An arginine on a target helix gives this site its character: long and positively charged, it can pair with acids on a binder, yet it also offers a surface for flat aromatic rings. The target was ribosome-binding factor A from Candidatus Atelocyanobacterium thalassa, a protein whose family helps mature the small ribosomal subunit. Structures and binding changes alike were computed, and no experiment has checked them.

Target sequence: MANSRRVSRISSLIKREISNMLLFDIKDDRVGAGMISITNVYLSGDLQHVKIFVSIYGTEELQLETMQGLRSSEGYVRKELAQRIRLRRAPDVQFFQDHSIEKGNEMLHLLNELRDTDTTEQDASSLI

The binder was an 88-residue minibinder folded as three helices. It served as the first template, the design on which each variant was built until a better one replaced it.

Starting binder sequence: DDDDDDIEEELEFLEEMLDKLYKMSKKLAKKGNSEFEKLAEAIARVKKLVKKVRKGKKDRDEDLIDFFFFLLNFLIFLYKHDLKKAKQ

The arginine was target R16. In the starting model, binder E9 and E10 paired with it by charge, while binder F13 and F69 lay against it. Nearby, binder helix 3 placed F70, F74 and F77 over a greasier area formed by the target strand around M35 and S37 and the helix carrying M107 and L111. Binder helix 2 reached target L114 and R115 through R45.

The first variant combined three swaps, F13M, L49A and F70L. It was predicted to impair binding strongly, so the template stayed. In the template, F13 on helix 1 lay against target R16 and S19, L49 on helix 2 grazed L114, and F70 on helix 3 covered S37, K103 and M107. The variant's pose was too uncertain to read new contacts. Losing two aromatic rings may have mattered, but the swaps cannot be separated.

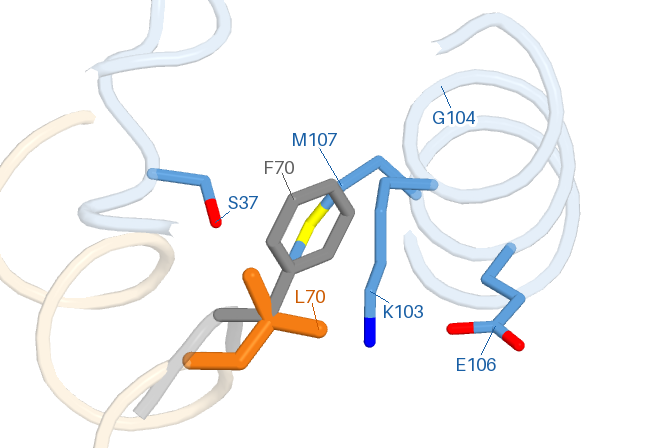
Close-up of F70L, with the old binder side chain in gray, the new one in orange and target residues including S37, K103 and M107 in blue. Here and below, any dashes link polar atoms that lie close in one sampled model; the description keeps to bonds found in a majority of the models.

Next came D2G, near the start of binder helix 1. Binding was predicted to stay about the same, and the swap was not kept. D2 had formed a salt bridge with target R5. Glycine has no side chain to replace it, so that charge pair probably contributed little.

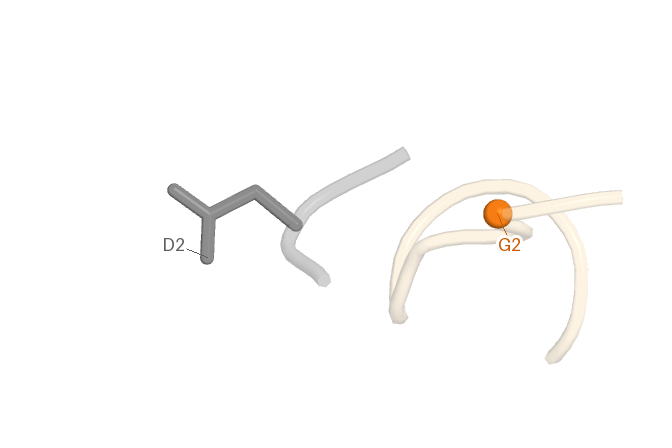
Close-up of D2G, with the old binder laid onto the new pose and no target residue near enough to be drawn.

K58E reversed a charge in a binder loop. It was predicted to make no real difference to binding, and the template was retained. Neither side chain had a settled contact with the target, which probably explains the indifference. Elsewhere, binder M17 reached target N20 and M24 reached L23, without a predicted benefit.

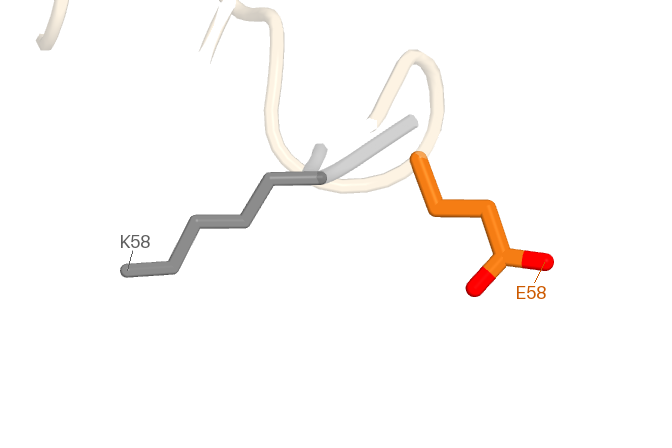
Close-up of K58E, with the old binder laid onto the new pose and no target residue near enough to be drawn.

D63S, at the beginning of binder helix 3, was also predicted to leave binding essentially unchanged. The template kept its aspartate. Neither residue held a lasting contact with the target, so exchanging a charged side chain for a small polar one probably had little to act on.

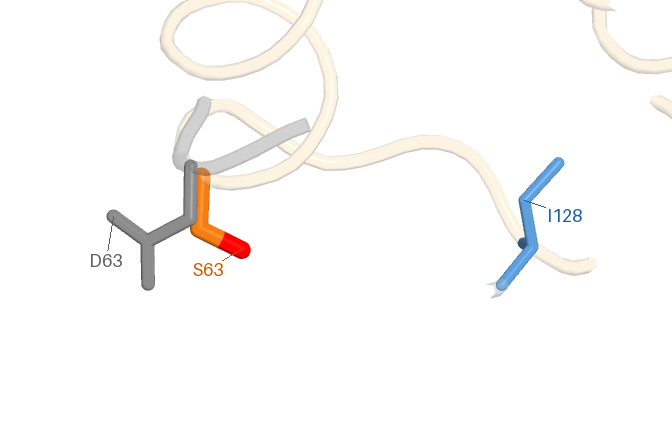
Close-up of D63S, with target I128 drawn.

In the next variant, F13N was the only swap. It was predicted to impair binding severely, and F13 remained in the template. That phenylalanine had rested on target R16 and S19 from the middle of binder helix 1. The asparagine model gave no trustworthy pose, but a small polar side chain probably could not replace the broad ring.

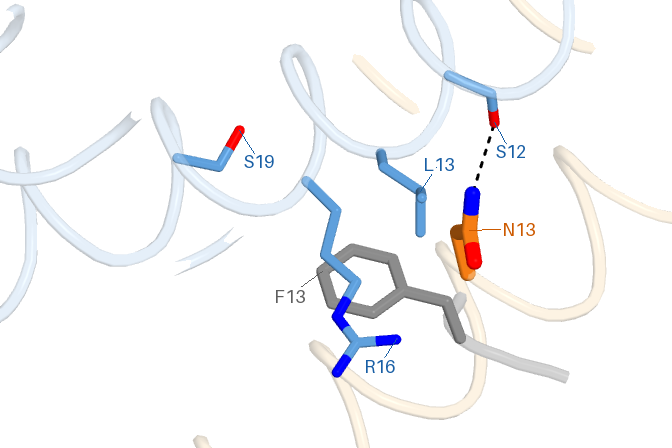
Close-up of F13N, with target S12, L13, R16 and S19 drawn.

F13I, L49F and K58M were then tried together. This variant was predicted to impair binding by a wide margin, leaving the template untouched. F13 had covered target R16 and S19, L49 had only brushed L114, and K58 had touched nothing steadily. No reliable new contacts could be read. Isoleucine is greasy but lacks a ring, which may have hurt, though the other two swaps could share the blame.

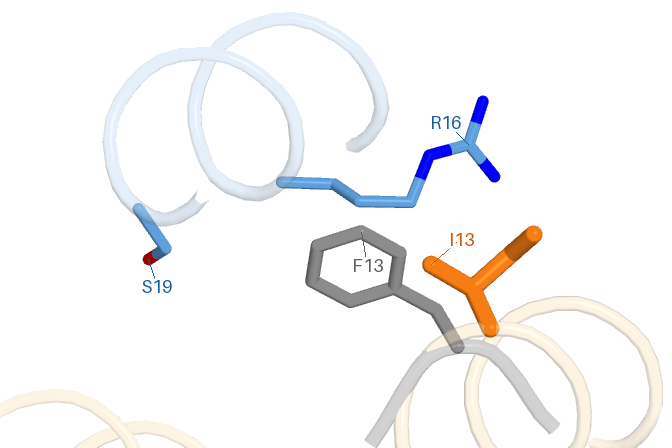
Close-up of F13I, with target R16 and S19 drawn.

K84R changed one basic residue for another near the end of binder helix 3. Binding was predicted to hold roughly level, and the lysine stayed. K84 had skimmed target D29; R84 skimmed D29, G32 and A33. Binder E9 gained a salt bridge with target R9 and M17 met N20, while E10 lost its hydrogen bond to S12. Keeping the positive charge probably made this a mild change.

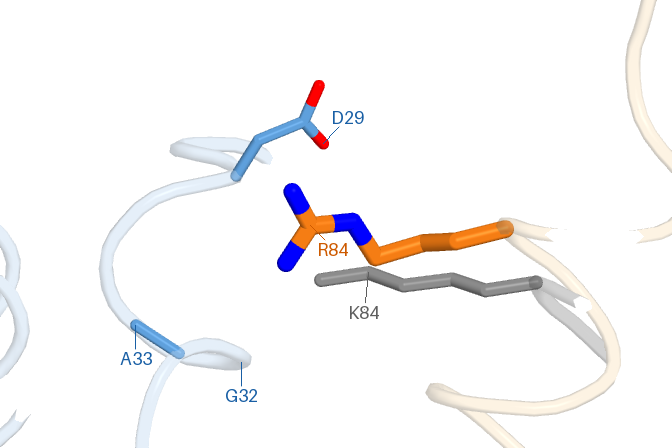
Close-up of K84R, with target D29, G32 and A33 drawn.

F13D put an acid at the position facing target R16 and S19. It was predicted to impair binding, and the template did not change. An acid might have been expected to pair with R16, but the uncertain pose gave no evidence that it did. The likelier reading is that charge could not make up for the lost aromatic surface.

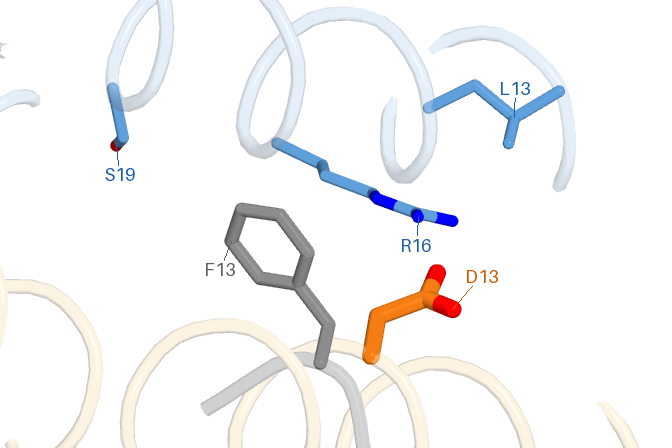
Close-up of F13D, with target L13, R16 and S19 drawn.

D6I replaced an acid with a greasy, branched side chain on binder helix 1. It was predicted to improve binding greatly and became the new template. D6 had only grazed target R9, whereas I6 settled against S8 and R9. Binder E10 also gained a salt bridge with target K15. The larger nonpolar surface probably used this spot better than an acid that had formed no salt bridge there.

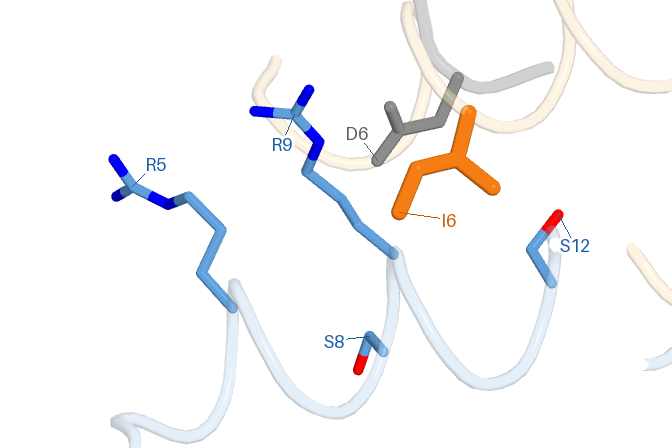
Close-up of D6I, with target R5, S8, R9 and S12 drawn.

E10R, F13M and R45H were combined in the following variant. Together they were predicted to impair binding heavily, and none was carried forward. In the template, E10 paired with target K15 and bonded to S12, F13 lay on R16 and S19, and R45 lay on L114. The new contacts could not be read with confidence. E10R would have set positive charge against positive charge, a plausible problem, but its share of the loss is unknown.

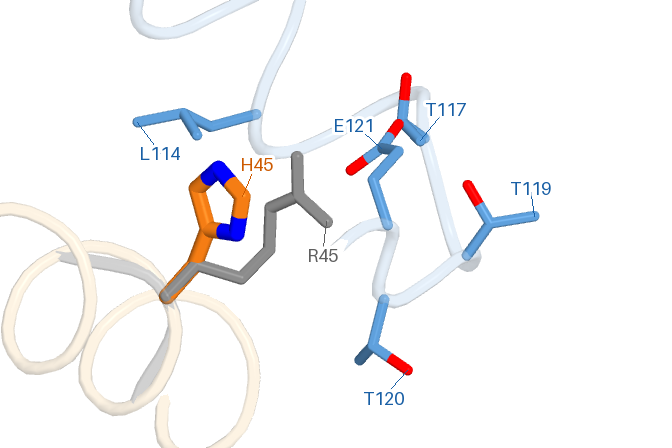
Close-up of R45H, with the variant laid onto the earlier design's pose and target residues including L114, T117 and E121 drawn.

R45K tested binder helix 2 alone. It was predicted to have almost no effect on binding, and the arginine was kept. R45 had rested on target L114, while K45 merely skimmed T120. Binder Y79 gained contact with target L23. Both residues are long and positively charged, which may be why the exchange was tolerated.

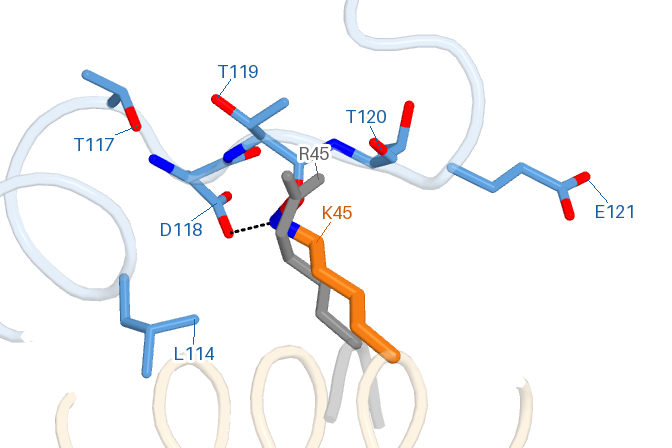
Close-up of R45K, with target residues including L114, T117 and T120 drawn.

F69Y added a hydroxyl to a ring on binder helix 3. The variant was predicted to impair binding, so F69 stayed in the template. Phenylalanine had lain against both target K15 and R16; tyrosine kept only K15. Binder E10 lost its salt bridge with K15, although F70 gained contact with L111. The extra polar group probably suited this packed spot poorly.

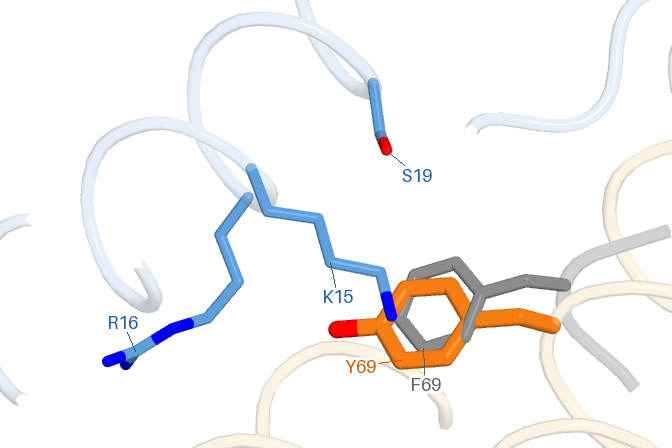
Close-up of F69Y, with target K15, R16 and S19 drawn.

I6V trimmed the side chain introduced earlier on binder helix 1. It was predicted to impair binding, and isoleucine remained. I6 had touched target S8 and R9, while V6 reached only R9. Valine is just as greasy but smaller, so lost reach is the probable reason.

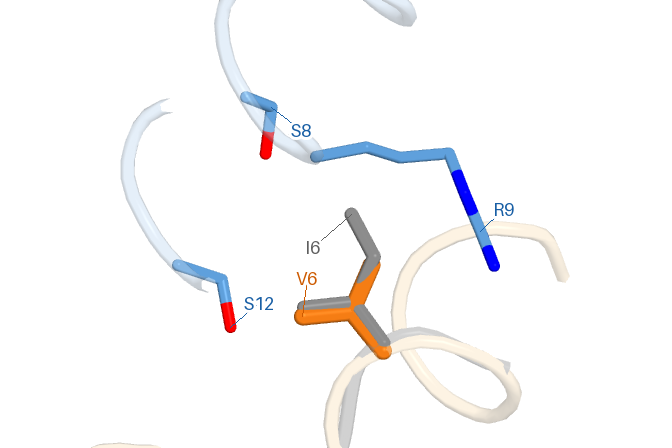
Close-up of I6V, with target S8, R9 and S12 drawn.

F69E, L71W and N73L changed three positions on binder helix 3 at once. The set was predicted to impair binding strongly, and the template was left alone. F69 had lain on target K15 and R16, L71 had no steady partner, and N73 had lightly touched several residues from S19 to I38. The variant's contacts were unreliable. Losing the F69 ring may have contributed, but no swap was isolated.

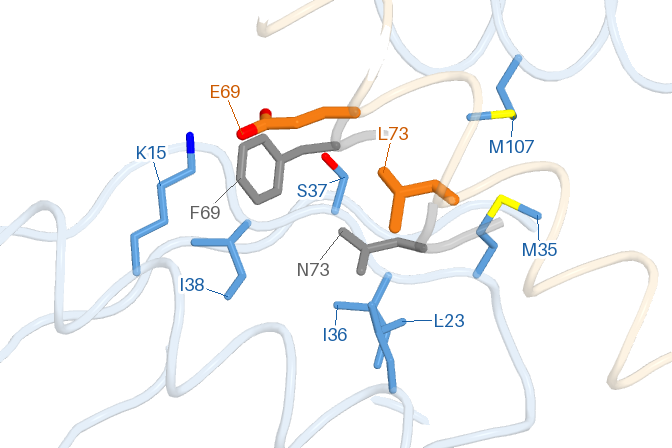
Close-up of N73L and F69E, with target residues including K15, M35, S37 and M107 drawn.

A42K, F67R and F74Y came together, the first on binder helix 2 and the others on helix 3. The trio was predicted to improve binding, and all three entered the template. K42 met target L114 and formed a salt bridge with D118, where alanine had made no steady contact. R67 met L110, and Y74 exchanged M35 for L114 while keeping L111. Binder L49 and F68 also reached the target's tail at L127 and I128. The opposite charges of K42 and D118 offer one plausible reason, but the gain belongs to the set.

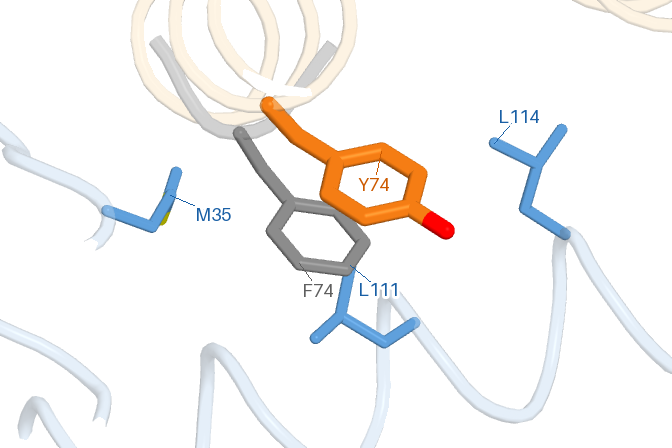
Close-up of F74Y, with target M35, L111 and L114 drawn.

K20R exchanged one long basic side chain for another on binder helix 1. Binding was predicted to remain about equal, and K20 was retained. The lysine had lain against target F24; the arginine only brushed F24 and N20. The unchanged charge may account for the small effect.

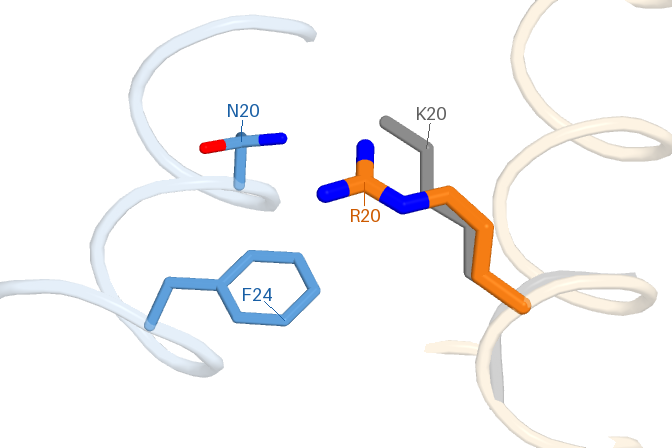
Close-up of K20R, with target N20 and F24 drawn.

F69L replaced the ring on binder helix 3 with a smaller greasy side chain. It was predicted to impair binding severely, and the phenylalanine stayed. L69 kept target K15 but lost R16. Binder I6 lost S8 and E10 lost its salt bridge with K15; new contacts from D66, N73 and Y74 did not offset the predicted harm. Greasiness without an aromatic ring was apparently not enough.

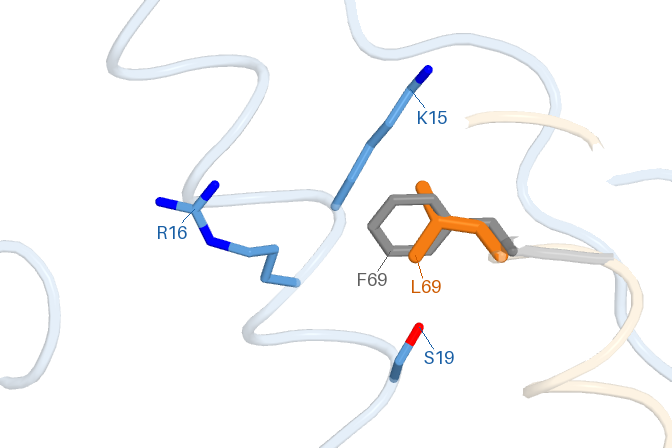
Close-up of F69L, with target K15, R16 and S19 drawn.

K80R was tried toward the end of binder helix 3. It was predicted to leave binding much as it was, and lysine was kept. The K80 side chain had bonded to the backbone of target L22 and lain on L23. R80 bonded to the backbones of L22 and I26. Both are long, positively charged hydrogen-bonding residues, a likely reason the swap was neutral.

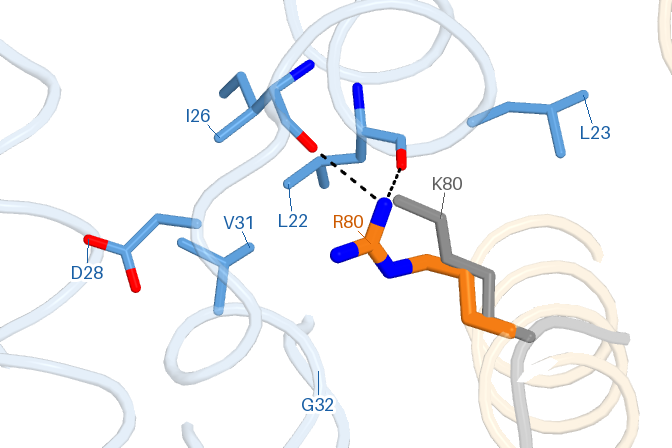
Close-up of K80R, with target residues including L22, L23 and I26 drawn.

N73H placed a ring on binder helix 3 beside the target strand. It was predicted to improve binding and was carried into the template. N73 had lain against target S37. H73 touched S37 and I38, with side-chain hydrogen bonds to S19, S37 and the backbone of I38. Binder I76 gained L22, while M17 lost F24. Histidine probably helped by joining a larger surface to polar bonding ability.

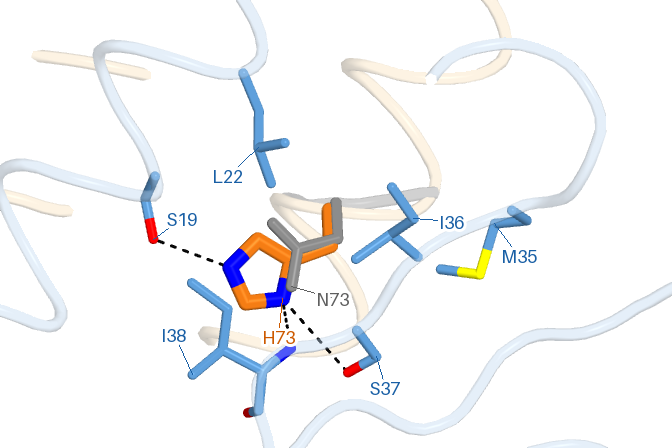
Close-up of N73H, with target residues including S19, S37 and I38 drawn.

That template was the best design overall. It carried D6I, A42K, F67R, N73H and F74Y, and was predicted to bind far better than the starting binder.

Final binder sequence: DDDDDIIEEELEFLEEMLDKLYKMSKKLAKKGNSEFEKLAEKIARVKKLVKKVRKGKKDRDEDLIDRFFFLLHYLIFLYKHDLKKAKQ

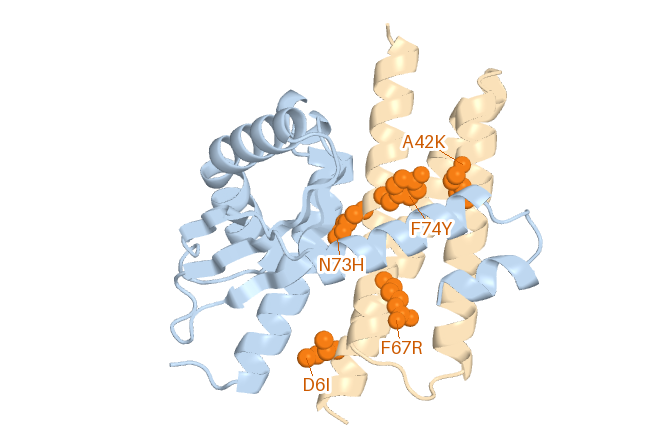
The whole final complex, with the target in pale blue, the binder in pale orange and the side chains that differ from the start shown as orange spheres.

Around target K15, R16 and S19, the predictions favored phenylalanine at binder positions 13 and 69. At 13, asparagine and aspartate each failed alone; methionine and isoleucine failed only in combinations, so their own effects stayed uncertain. At 69, even tyrosine and leucine were predicted to weaken binding, and glutamate appeared only in a losing set. Acids belonged beside these rings, not in their place: E9 and E10 met the target's positive charges in the final model. Reversing the charge at 10 looked unwise, though that was never tested alone.

At position 6, the target's S8 and R9 favored a greasy side chain with isoleucine's reach over valine or aspartate. At 73, the target strand and S19 favored histidine, which could both pack and bond, over asparagine. Leucine there was tried only within a losing set. F70 covered a largely greasy patch including M35, M107 and L111, and keeping it was the cautious choice, since its only replacement came with other swaps.

The gain from A42K, F67R and F74Y was best treated as a package. The K42 salt bridge with target D118 was not among the final model's contacts, so it was weak support for a rule about that position. Positions 20, 45, 80 and 84 accepted either lysine or arginine with little predicted change, while D2G, K58E and D63S also had little effect. The predictions therefore favored spending further changes on side chains that met the target closely, preserving the two phenylalanines near R16, and avoiding small or polar replacements for them.